# Designing a minibinder for a Gordonia methyltransferase domain-containing protein

The target is a methyltransferase domain-containing protein from Gordonia sp., possibly a single domain of it.

Target sequence: MVAARRRVLESGLYDPVLTAVAERIDPESAVVVDAGSGTGHYLASCLDAAPDALGIGIDLSKYCARATARSHRRALAVVADLWEGIGVRTGAADALLSVFAPRNLGEAARILRPGGRWILVTPRPDHLAQLREPLGMLGIGDDKLARLHDDLTSAGFTVTSADPVTADLTLSAPTAADIAGMGPAGFHRTPDELAAAARSLDPSDRGIPATLDVTVTTAVTPAATGA

Starting binder sequence: MKSKEVPLPPEGTTLYVEKGPGKINYILRIGDLVIVKYGETAEEAVKYMKPDLRFAFDALTIEEVSEEEFEEFYQDVKEAFLRLVKELD

Structure prediction before any mutation:
């Protein structure tokens, strides 16, 4: 799990998304929180973009939390369930990241300072569509972006941008298997089964076409009124 | 990987030292909080941990501590890590 995720992120395949997220960080940020930090690659990229910032990665997996804490000299991590309250103090964060991660709107609004930024990455319906049926990956609902926008505005956020990030990828079979293996809780195949399925997609060893297709959304909390 | 657990106050504090390729990892857990540092010397790595601890107490819902209590805790952590490194050799 941790190893496959690390291989995929270090391969450069998601670099357009890493770059898009890091570009949305205010370089003067002092505190960046990554909710669902995984192996820490997104948090680390944001800390590079904000050279005086300290980072907090939050992940339910103790293995991911340790990887996050190791990912950057200015990162630390918390083992936590995002739905049961984050141990971050009210108003402590200048920026919050949710990259392919569950969203707790109440906690996000609480921990961000007034005028703080929430940067979210969500898949679009075509994201990795070529891999879904062959590798048993879950589908993506058609109305996710509209629902996200409504949820954000109802929680008091102003959505300032919602930009697509797309790329045409050519995957090796091992990389396709790694991507499928790092997927959500609904996946039940062994690494050997995934490897075999991925090899079947590329019988002539010409590479597996795949689509990277996500939305990067920036939302801002209200600025303080007189405070 | 070699490690030693040393519980310290506040409750739920544990320290680990882990020898990896070329560097020693210094791992501090306070409940669910995880801080990992490394350096060329134990003194350097532990020095880098102090700002993270200050940040954690300021930004996270950990035990409220006075300035004096924080400094005492940091010195306890520092001494525990320096001792753990000696025990690896």
């Amino acid at each position: 799990m941790v190893a496959a995720r690390r291989r995929v992120l270090e391969s450069g395949l998601y670099d357009p998304v890493l770059t898009a997220v890091a570009e949305r960080i205010d370089p003067e940020s002092a505190v960046v929180v990554d909710a669902g930090s995984g192996t820490g690659h997104y948090l680390a990229s944001c800390l590079d973009a904000a050279p005086d910032a300290l980072g907090i990665g939050i992940d339910l997996s103790k293995y991911c939390a340790r990887a996050t804490a190791r990912s950057h000299r200015r990162a630390l991590a918390v083992v936590a369930d995002l739905w049961e309250g984050i141990g971050v103090r009210t108003g402590a964060a200048d920026a919050l990241l949710s990259v392919f991660a569950p969203r707790n709107l109440g906690e996000a609004a609480r921990i961000l300072r007034p005028g703080g930024r929430w940067i979210l990455v969500t898949p679009r319906p075509d994201h990795l569509a070529q891999l879904r049926e062959p590798l048993g990956m879950l589908g993506i609902g058609d109305d996710k972006l509209a629902r996200l926008h409504d949820d954000l505005t109802s929680a008091g956020f102003t959505v300032t941008s919602a930009d697509p990030v797309t790329a045409d990828l050519t995957l090796s079979a091992p990389t396709a298997a790694d991507i499928a293996g790092m997927g959500p809780a609904g996946f039940h195949r062994t690494p050997d089964e995934l490897a075999a399925a991925a090899r079947s997609l590329d019988p002539s060893d010409r590479g597996i076409p795949a689509t990277l297709d996500v939305t990067v959304t920036t939302a801002v909390t209200p600025a303080a009124t007189g405070a | 990987m070699k490690s030693k657990e040393v519980p310290l106050p506040p409750e739920g504090t544990t320290l680990y030292v882990e020898k990896g390729p070329g560097k020693i990892n210094y791992i501090l857990r306070i409940g669910d909080l995880v801080i990992v540092k490394y350096g060329e010397t134990a003194e350097e790595a532990v020095k880098y941990m102090k700002p993270d601890l200050r940040f954690a107490f300021d930004a996270l819902t950990i035990e409220e501590v006075s300035e004096e209590e924080f400094e005492e805790f940091y010195q306890d952590v520092k001494e525990a890590f320096l001792r753990l490194v000696k025990e690896l050799d």

All structures and binding effects described here are predicted by computation, not measured.

## Trial 1

Problem: Consider L33Y with Y38W in the starting binder, our initial reference. Does the pair raise, lower, or preserve predicted binding?

Solution: It lowers it sharply, leaving no reliable pose. In the reference, binder Leu33 rests against target Leu76, while Tyr38, on the same binder strand, only grazes target Arg73. Both replacements are bulkier and might crowd the interface, but their effects cannot be separated here.

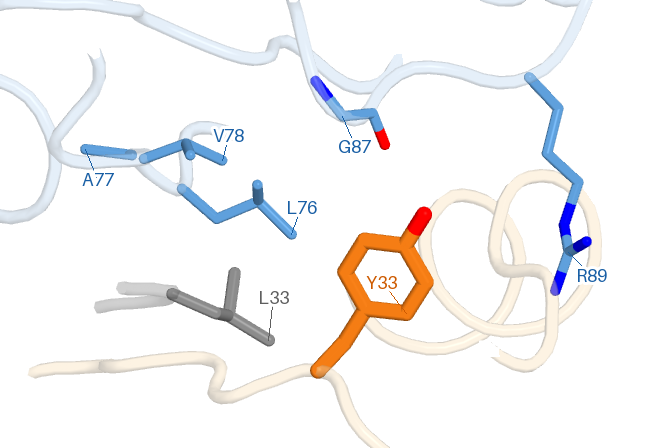
L33Y overlaid on the reference pose near target Leu76, Ala77 and Val78, with the old side chain gray, the new one orange and target residues blue. Here and below, any dashes link polar atoms that lie close in one sampled model; a bond that most other predictions lack is treated as absent in the text.

## Trial 2

Problem: Determine whether predicted binding rises after N25G and L33Q.

Solution: No, it falls steeply, and the binder finds no convincing placement. Binder Asn25 hardly reaches target Arg70, but glycine could loosen its strand. Glutamine puts a polar amide where binder Leu33 met the nonpolar target Leu76. Either could be responsible.

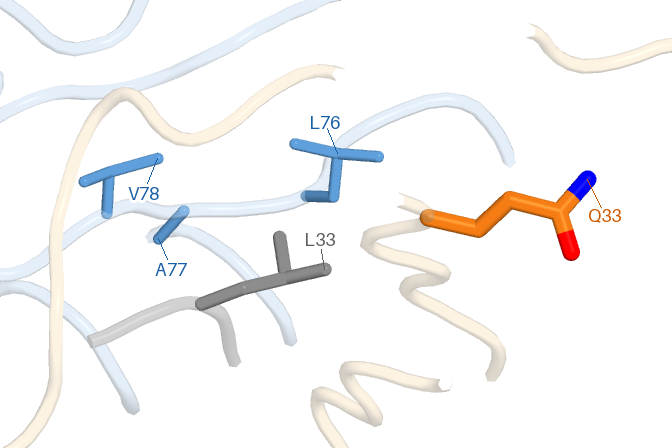
L33Q overlaid on the reference pose beside target Leu76, Ala77 and Val78.

## Trial 3

Problem: Classify the V36T, F57D variant as affinity-enhancing, affinity-reducing, or neutral in the model.

Solution: Strongly affinity-reducing, with no dependable complex predicted. Binder Val36 lies against target Ala69 and Arg70, and Phe57, in the binder's helix, makes a backbone hydrogen bond to target Arg89. Both mutations replace hydrophobic side chains with polar ones, which may cost packing at the interface or inside the binder.

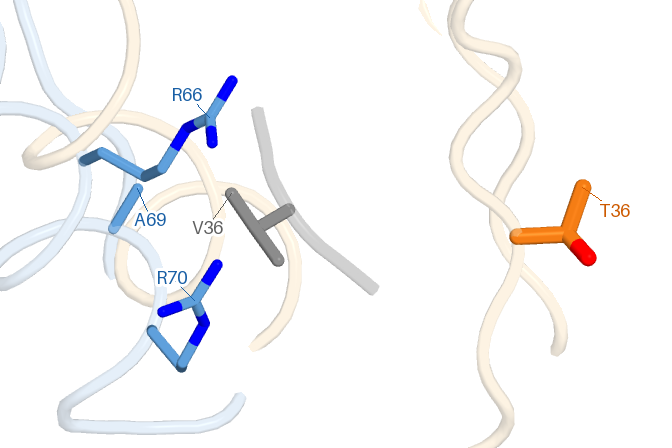
V36T overlaid on the reference pose near target Arg66, Ala69 and Arg70.

## Trial 4

Problem: Any predicted binding penalty from E18Y with L33G?

Solution: Yes, a heavy one, and the pose becomes uncertain. Tyrosine lacks the charge for binder Glu18's salt bridge with target Arg66, and glycine has no side chain to lay on target Leu76. Every variant so far that replaces binder Leu33 fares badly, though always with a second mutation present.

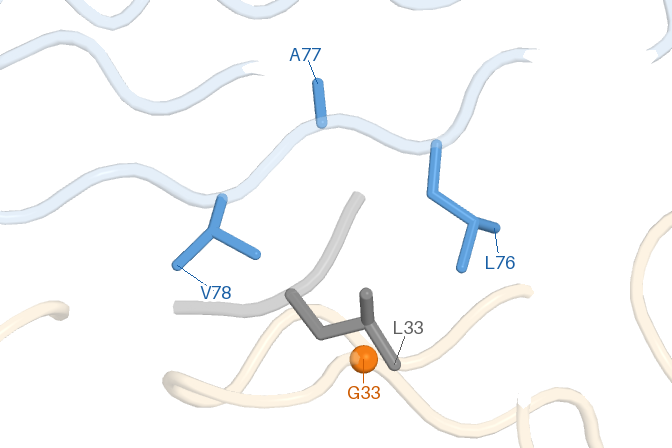
L33G beside target Leu76, Ala77 and Val78.

## Trial 5

Problem: Consider Y38W with A59H. Does the pair raise, lower, or preserve predicted binding?

Solution: It raises it greatly, and this variant becomes the reference. Binder Trp38 lies against target Arg70 and Arg73 and makes a backbone hydrogen bond to the latter, which tyrosine only grazed. His59, in the binder's helix, keeps alanine's backbone bond with target Arg89 and also reaches target Val31 and Ala92. Binder Glu44 gains a salt bridge with target Arg73.

Both larger rings plausibly cover unused surface, so neither earns sole credit. Tolerance of Y38W here makes L33Y the likelier problem in trial 1.

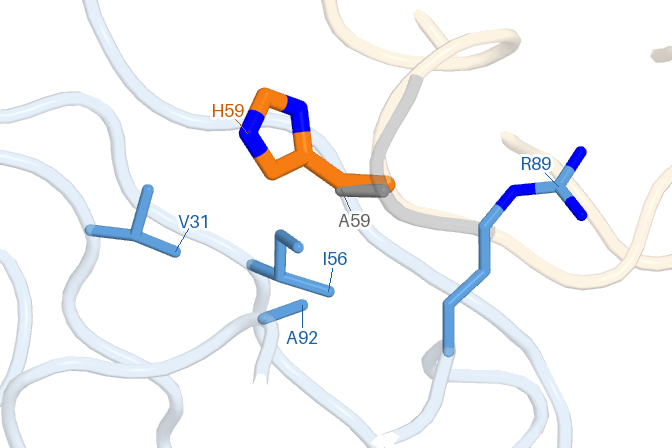
A59H among target Val31, Ile56, Arg89 and Ala92.

## Trial 6

Problem: Determine whether predicted binding rises after T61S.

Solution: No, it falls. Serine, in the loop after the binder's helix, keeps the backbone pairing with target Gly87 but loses threonine's additional hydrogen bond to that residue and its packing against target Arg89. Binder Leu60 also leaves target Val78. Threonine's methyl group probably helps seat this loop.

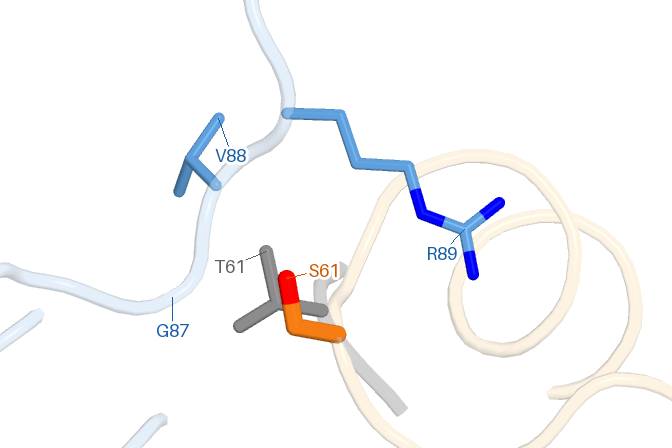
T61S beside target Gly87, Val88 and Arg89.

## Trial 7

Problem: Classify the Y16R variant as affinity-enhancing, affinity-reducing, or neutral in the model.

Solution: Affinity-enhancing, so it is the new reference. Tyr16, on a binder strand, has no consistent target contact, and arginine merely brushes the like-charged target Arg66. Meanwhile, target Arg73 switches its salt bridge from binder Glu44 to Asp52. The direct contacts do not explain the gain.

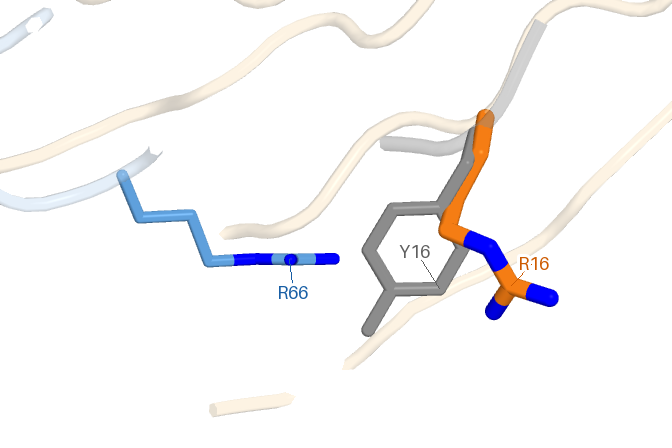
Y16R near target Arg66, with the old binder overlaid on the new pose.

## Trial 8

Problem: Any predicted binding penalty from E18G?

Solution: Yes, a severe one, with no trustworthy pose. Glycine removes binder Glu18's salt bridge to target Arg66 and may weaken the strand too. Tyrosine here also fared badly, alongside L33G, so the lost negative charge is a plausible common cause.

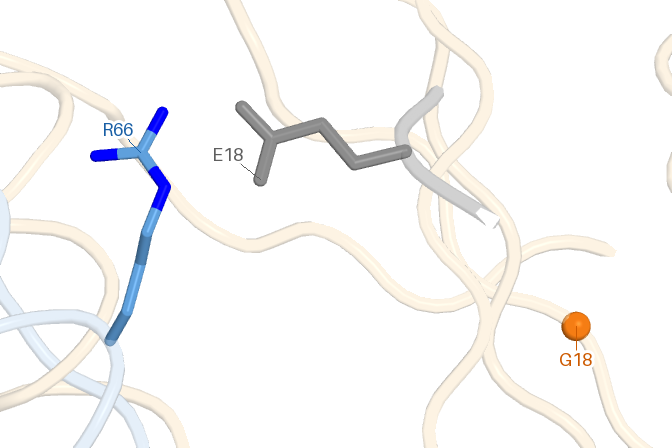
E18G overlaid on the reference pose near target Arg66.

## Trial 9

Problem: Consider F55L with D58G. Does the pair raise, lower, or preserve predicted binding?

Solution: It lowers it sharply. Binder Phe55 spreads across target Val31, Leu54, Gly55, Ile56 and Leu76, whereas leucine reaches only Leu54. Binder Gly58 retains aspartate's backbone bond to target Arg89. The strand pairing also slips, with binder Asp32 replacing Val34 opposite target Val79. Losing the ring looks costly, although glycine could also destabilize the binder's helix.

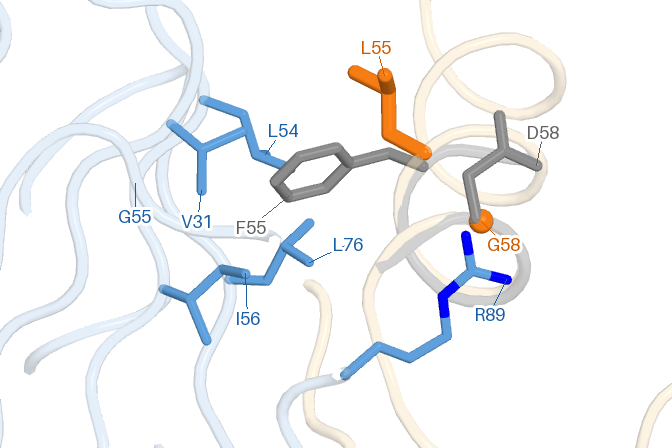
F55L and D58G with target Val31, Leu54, Ile56, Leu76 and Arg89.

## Trial 10

Problem: Determine whether predicted binding rises after V34F and L60D.

Solution: No, it falls a long way, and no clear docking emerges. Binder Val34 pairs its backbone with target Val79 and touches that residue, where phenylalanine may be too large. Binder Leu60 nestles among target Ile56, Val78, Gly87 and Val88. Burying aspartate in that nonpolar patch should be costly, but this trial cannot apportion blame.

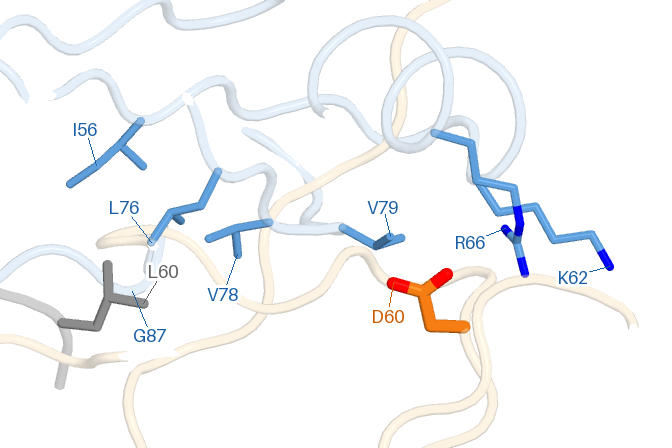
L60D overlaid on the reference pose near target Ile56, Val78 and Gly87.

## Trial 11

Problem: Classify the V36A, A56P variant as affinity-enhancing, affinity-reducing, or neutral in the model.

Solution: Strongly affinity-reducing, with the placement unresolved. Binder Val36 now sits against target Arg66, Ala69 and Ala77, pairing its backbone with Ala77, and alanine would fill less of that space. Binder Ala56 scarcely meets target Leu76, but proline could disrupt the helix right beside binder Phe55.

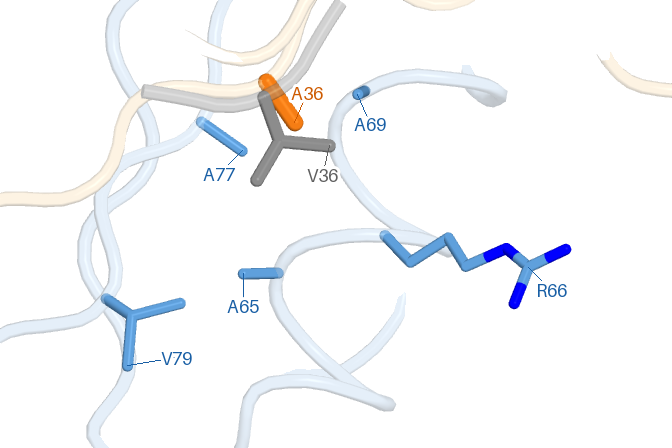
V36A among target Ala65, Arg66, Ala69, Ala77 and Val79.

## Trial 12

Problem: Any predicted binding penalty from L33T with K37L?

Solution: Yes, a large one, and no pose is credible. Binder Leu33 now touches target Gly87, and threonine is shorter and more polar. Binder Lys37 leans on target Leu76 and hydrogen-bonds to the backbone of target Arg73 and Ala75, which leucine's side chain cannot do. Either could matter, though replacing Leu33 is a recurring feature of poor variants.

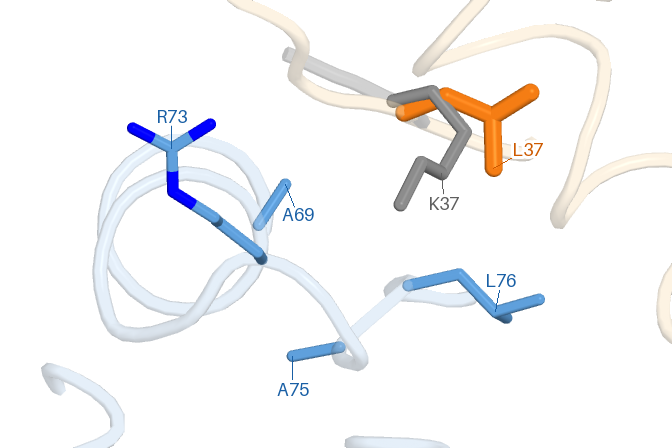
K37L near target Ala69, Arg73, Ala75 and Leu76.

## Trial 13

Problem: Consider I27L with V34T. Does the pair raise, lower, or preserve predicted binding?

Solution: It roughly preserves it, so the reference stays. Binder Leu27, like isoleucine, only skims target Arg66. Binder Thr34 keeps both the backbone pairing and the packing with target Val79, probably because it shares valine's branched shape. Small gains and losses elsewhere appear to cancel.

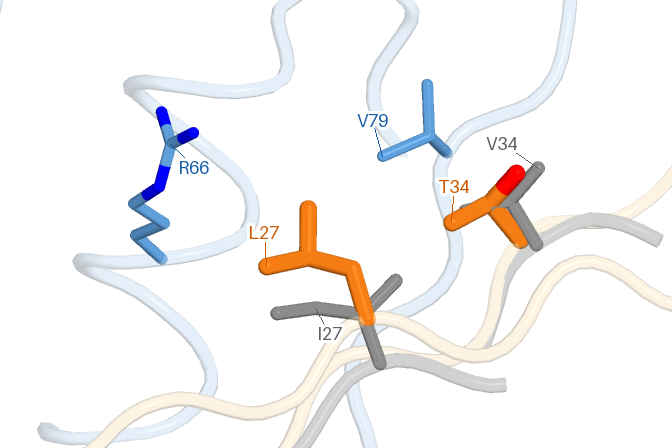
V34T and I27L with target Val79 and Arg66.

## Trial 14

Problem: Determine whether predicted binding rises after F57D alone.

Solution: No, it falls drastically, and the model cannot place the binder reliably. Binder Phe57 bonds to target Arg89 through its backbone, which aspartate could also do, so that contact does not explain the loss. The ring may support the binder's own fold. This mutation might have sufficed to spoil trial 3, leaving V36T unjudged.

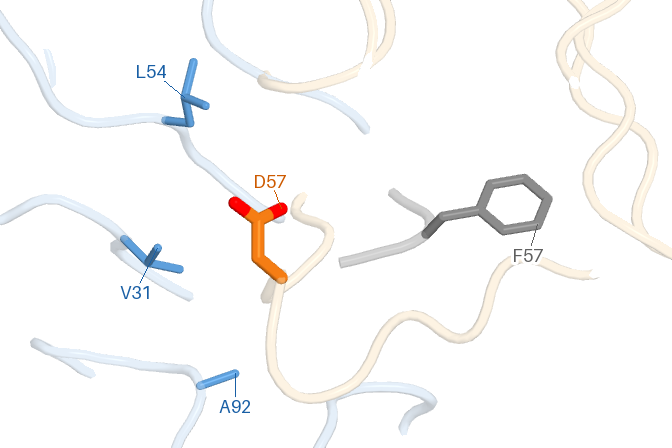
F57D overlaid on the reference pose near target Val31, Leu54 and Ala92.

## Trial 15

Problem: Classify the D52E variant as affinity-enhancing, affinity-reducing, or neutral in the model.

Solution: Affinity-reducing. Asp52, in the binder's helix, forms a salt bridge with target Arg73, while glutamate only brushes target Arg73 and Leu76. Binder Leu33 also loses touch with target Gly87. The charge is unchanged, so the longer side chain probably positions it less well.

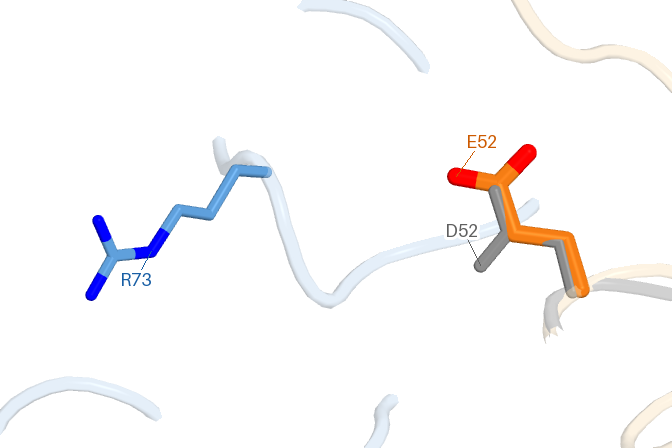
D52E beside target Arg73.

## Trial 16

Problem: Any predicted binding penalty from K37F with W38F?

Solution: None; it's a bonus, and this variant becomes the reference. Binder Phe37 gives up lysine's hydrogen bonds but stays against target Leu76, which binder Ile35 now contacts too. Binder Phe38 covers target Ala69 and Arg70, as tryptophan does in the preceding reference.

Better nonpolar packing around target Leu76 may explain the gain, though neither mutation is tested alone. Lysine's hydrogen bonds appear dispensable, which points more suspicion at L33T in trial 12.

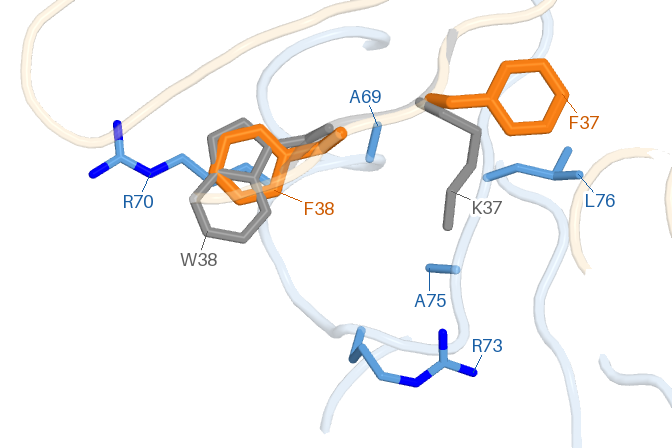
K37F and W38F near target Ala69, Arg70, Arg73 and Leu76.

## Trial 17

Problem: Consider E64K. Does it raise, lower, or preserve predicted binding?

Solution: It approximately preserves it, and the reference stays. Glu64, in a binder loop, salt-bridges to target Arg89 in the starting design but hardly touches it by now. Lysine lies against that arginine despite their like charges. There seems to be little attraction left to lose, and packing may offset the repulsion.

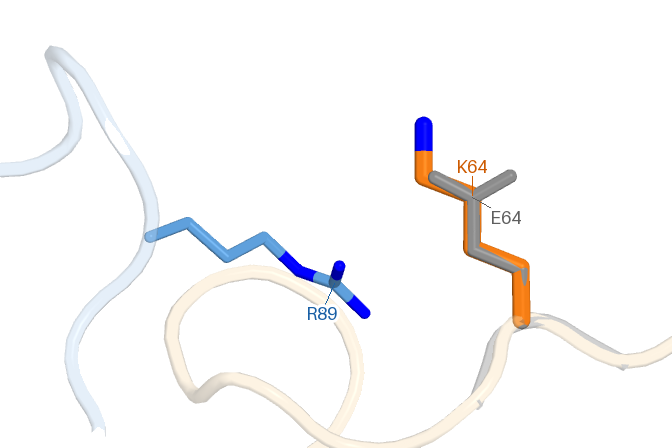
E64K beside target Arg89.

## The final design

The best design overall comes from trial 16 and carries Y16R, K37F, Y38F and A59H. It is predicted to bind far better than the start, with a confidently modelled interface.

Final binder sequence: MKSKEVPLPPEGTTLRVEKGPGKINYILRIGDLVIVFFGETAEEAVKYMKPDLRFAFDHLTIEEVSEEEFEEFYQDVKEAFLRLVKELD

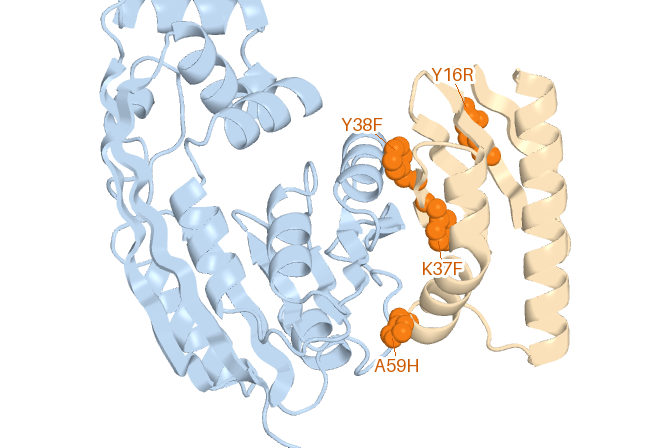
The final complex, with the target pale blue, the binder pale orange and side chains that differ from the start as orange spheres.

## What this target wants

The predictions favor a binder strand paired with target Ala77 and Val79. They retain binder Leu33 and Val36, accept valine or threonine at 34, and favor phenylalanines at 37 and 38 together, against target Leu76, Ala69 and Arg70.

In the binder's helix and following loop, they favor Phe55 and Leu60 on the hydrophobic surface around target Ile56, His59 reaching target Val31 and Ala92, and Thr61 beside target Gly87. This stretch also holds target Arg89 through backbone hydrogen bonds. Several of these preferences rest on paired mutations and remain tentative.

Negative charge is favored at particular spots: binder Glu18 for target Arg66, and the short Asp52 for target Arg73. Binder position 64 accepts either charge, and Arg16 helps for unclear reasons. The predictions discourage removing Glu18, lengthening Asp52, trimming Thr61 or putting aspartate at 57. Less certainly, they warn against shrinking or charging the binder's main hydrophobic contacts, and against glycine or proline in its helix.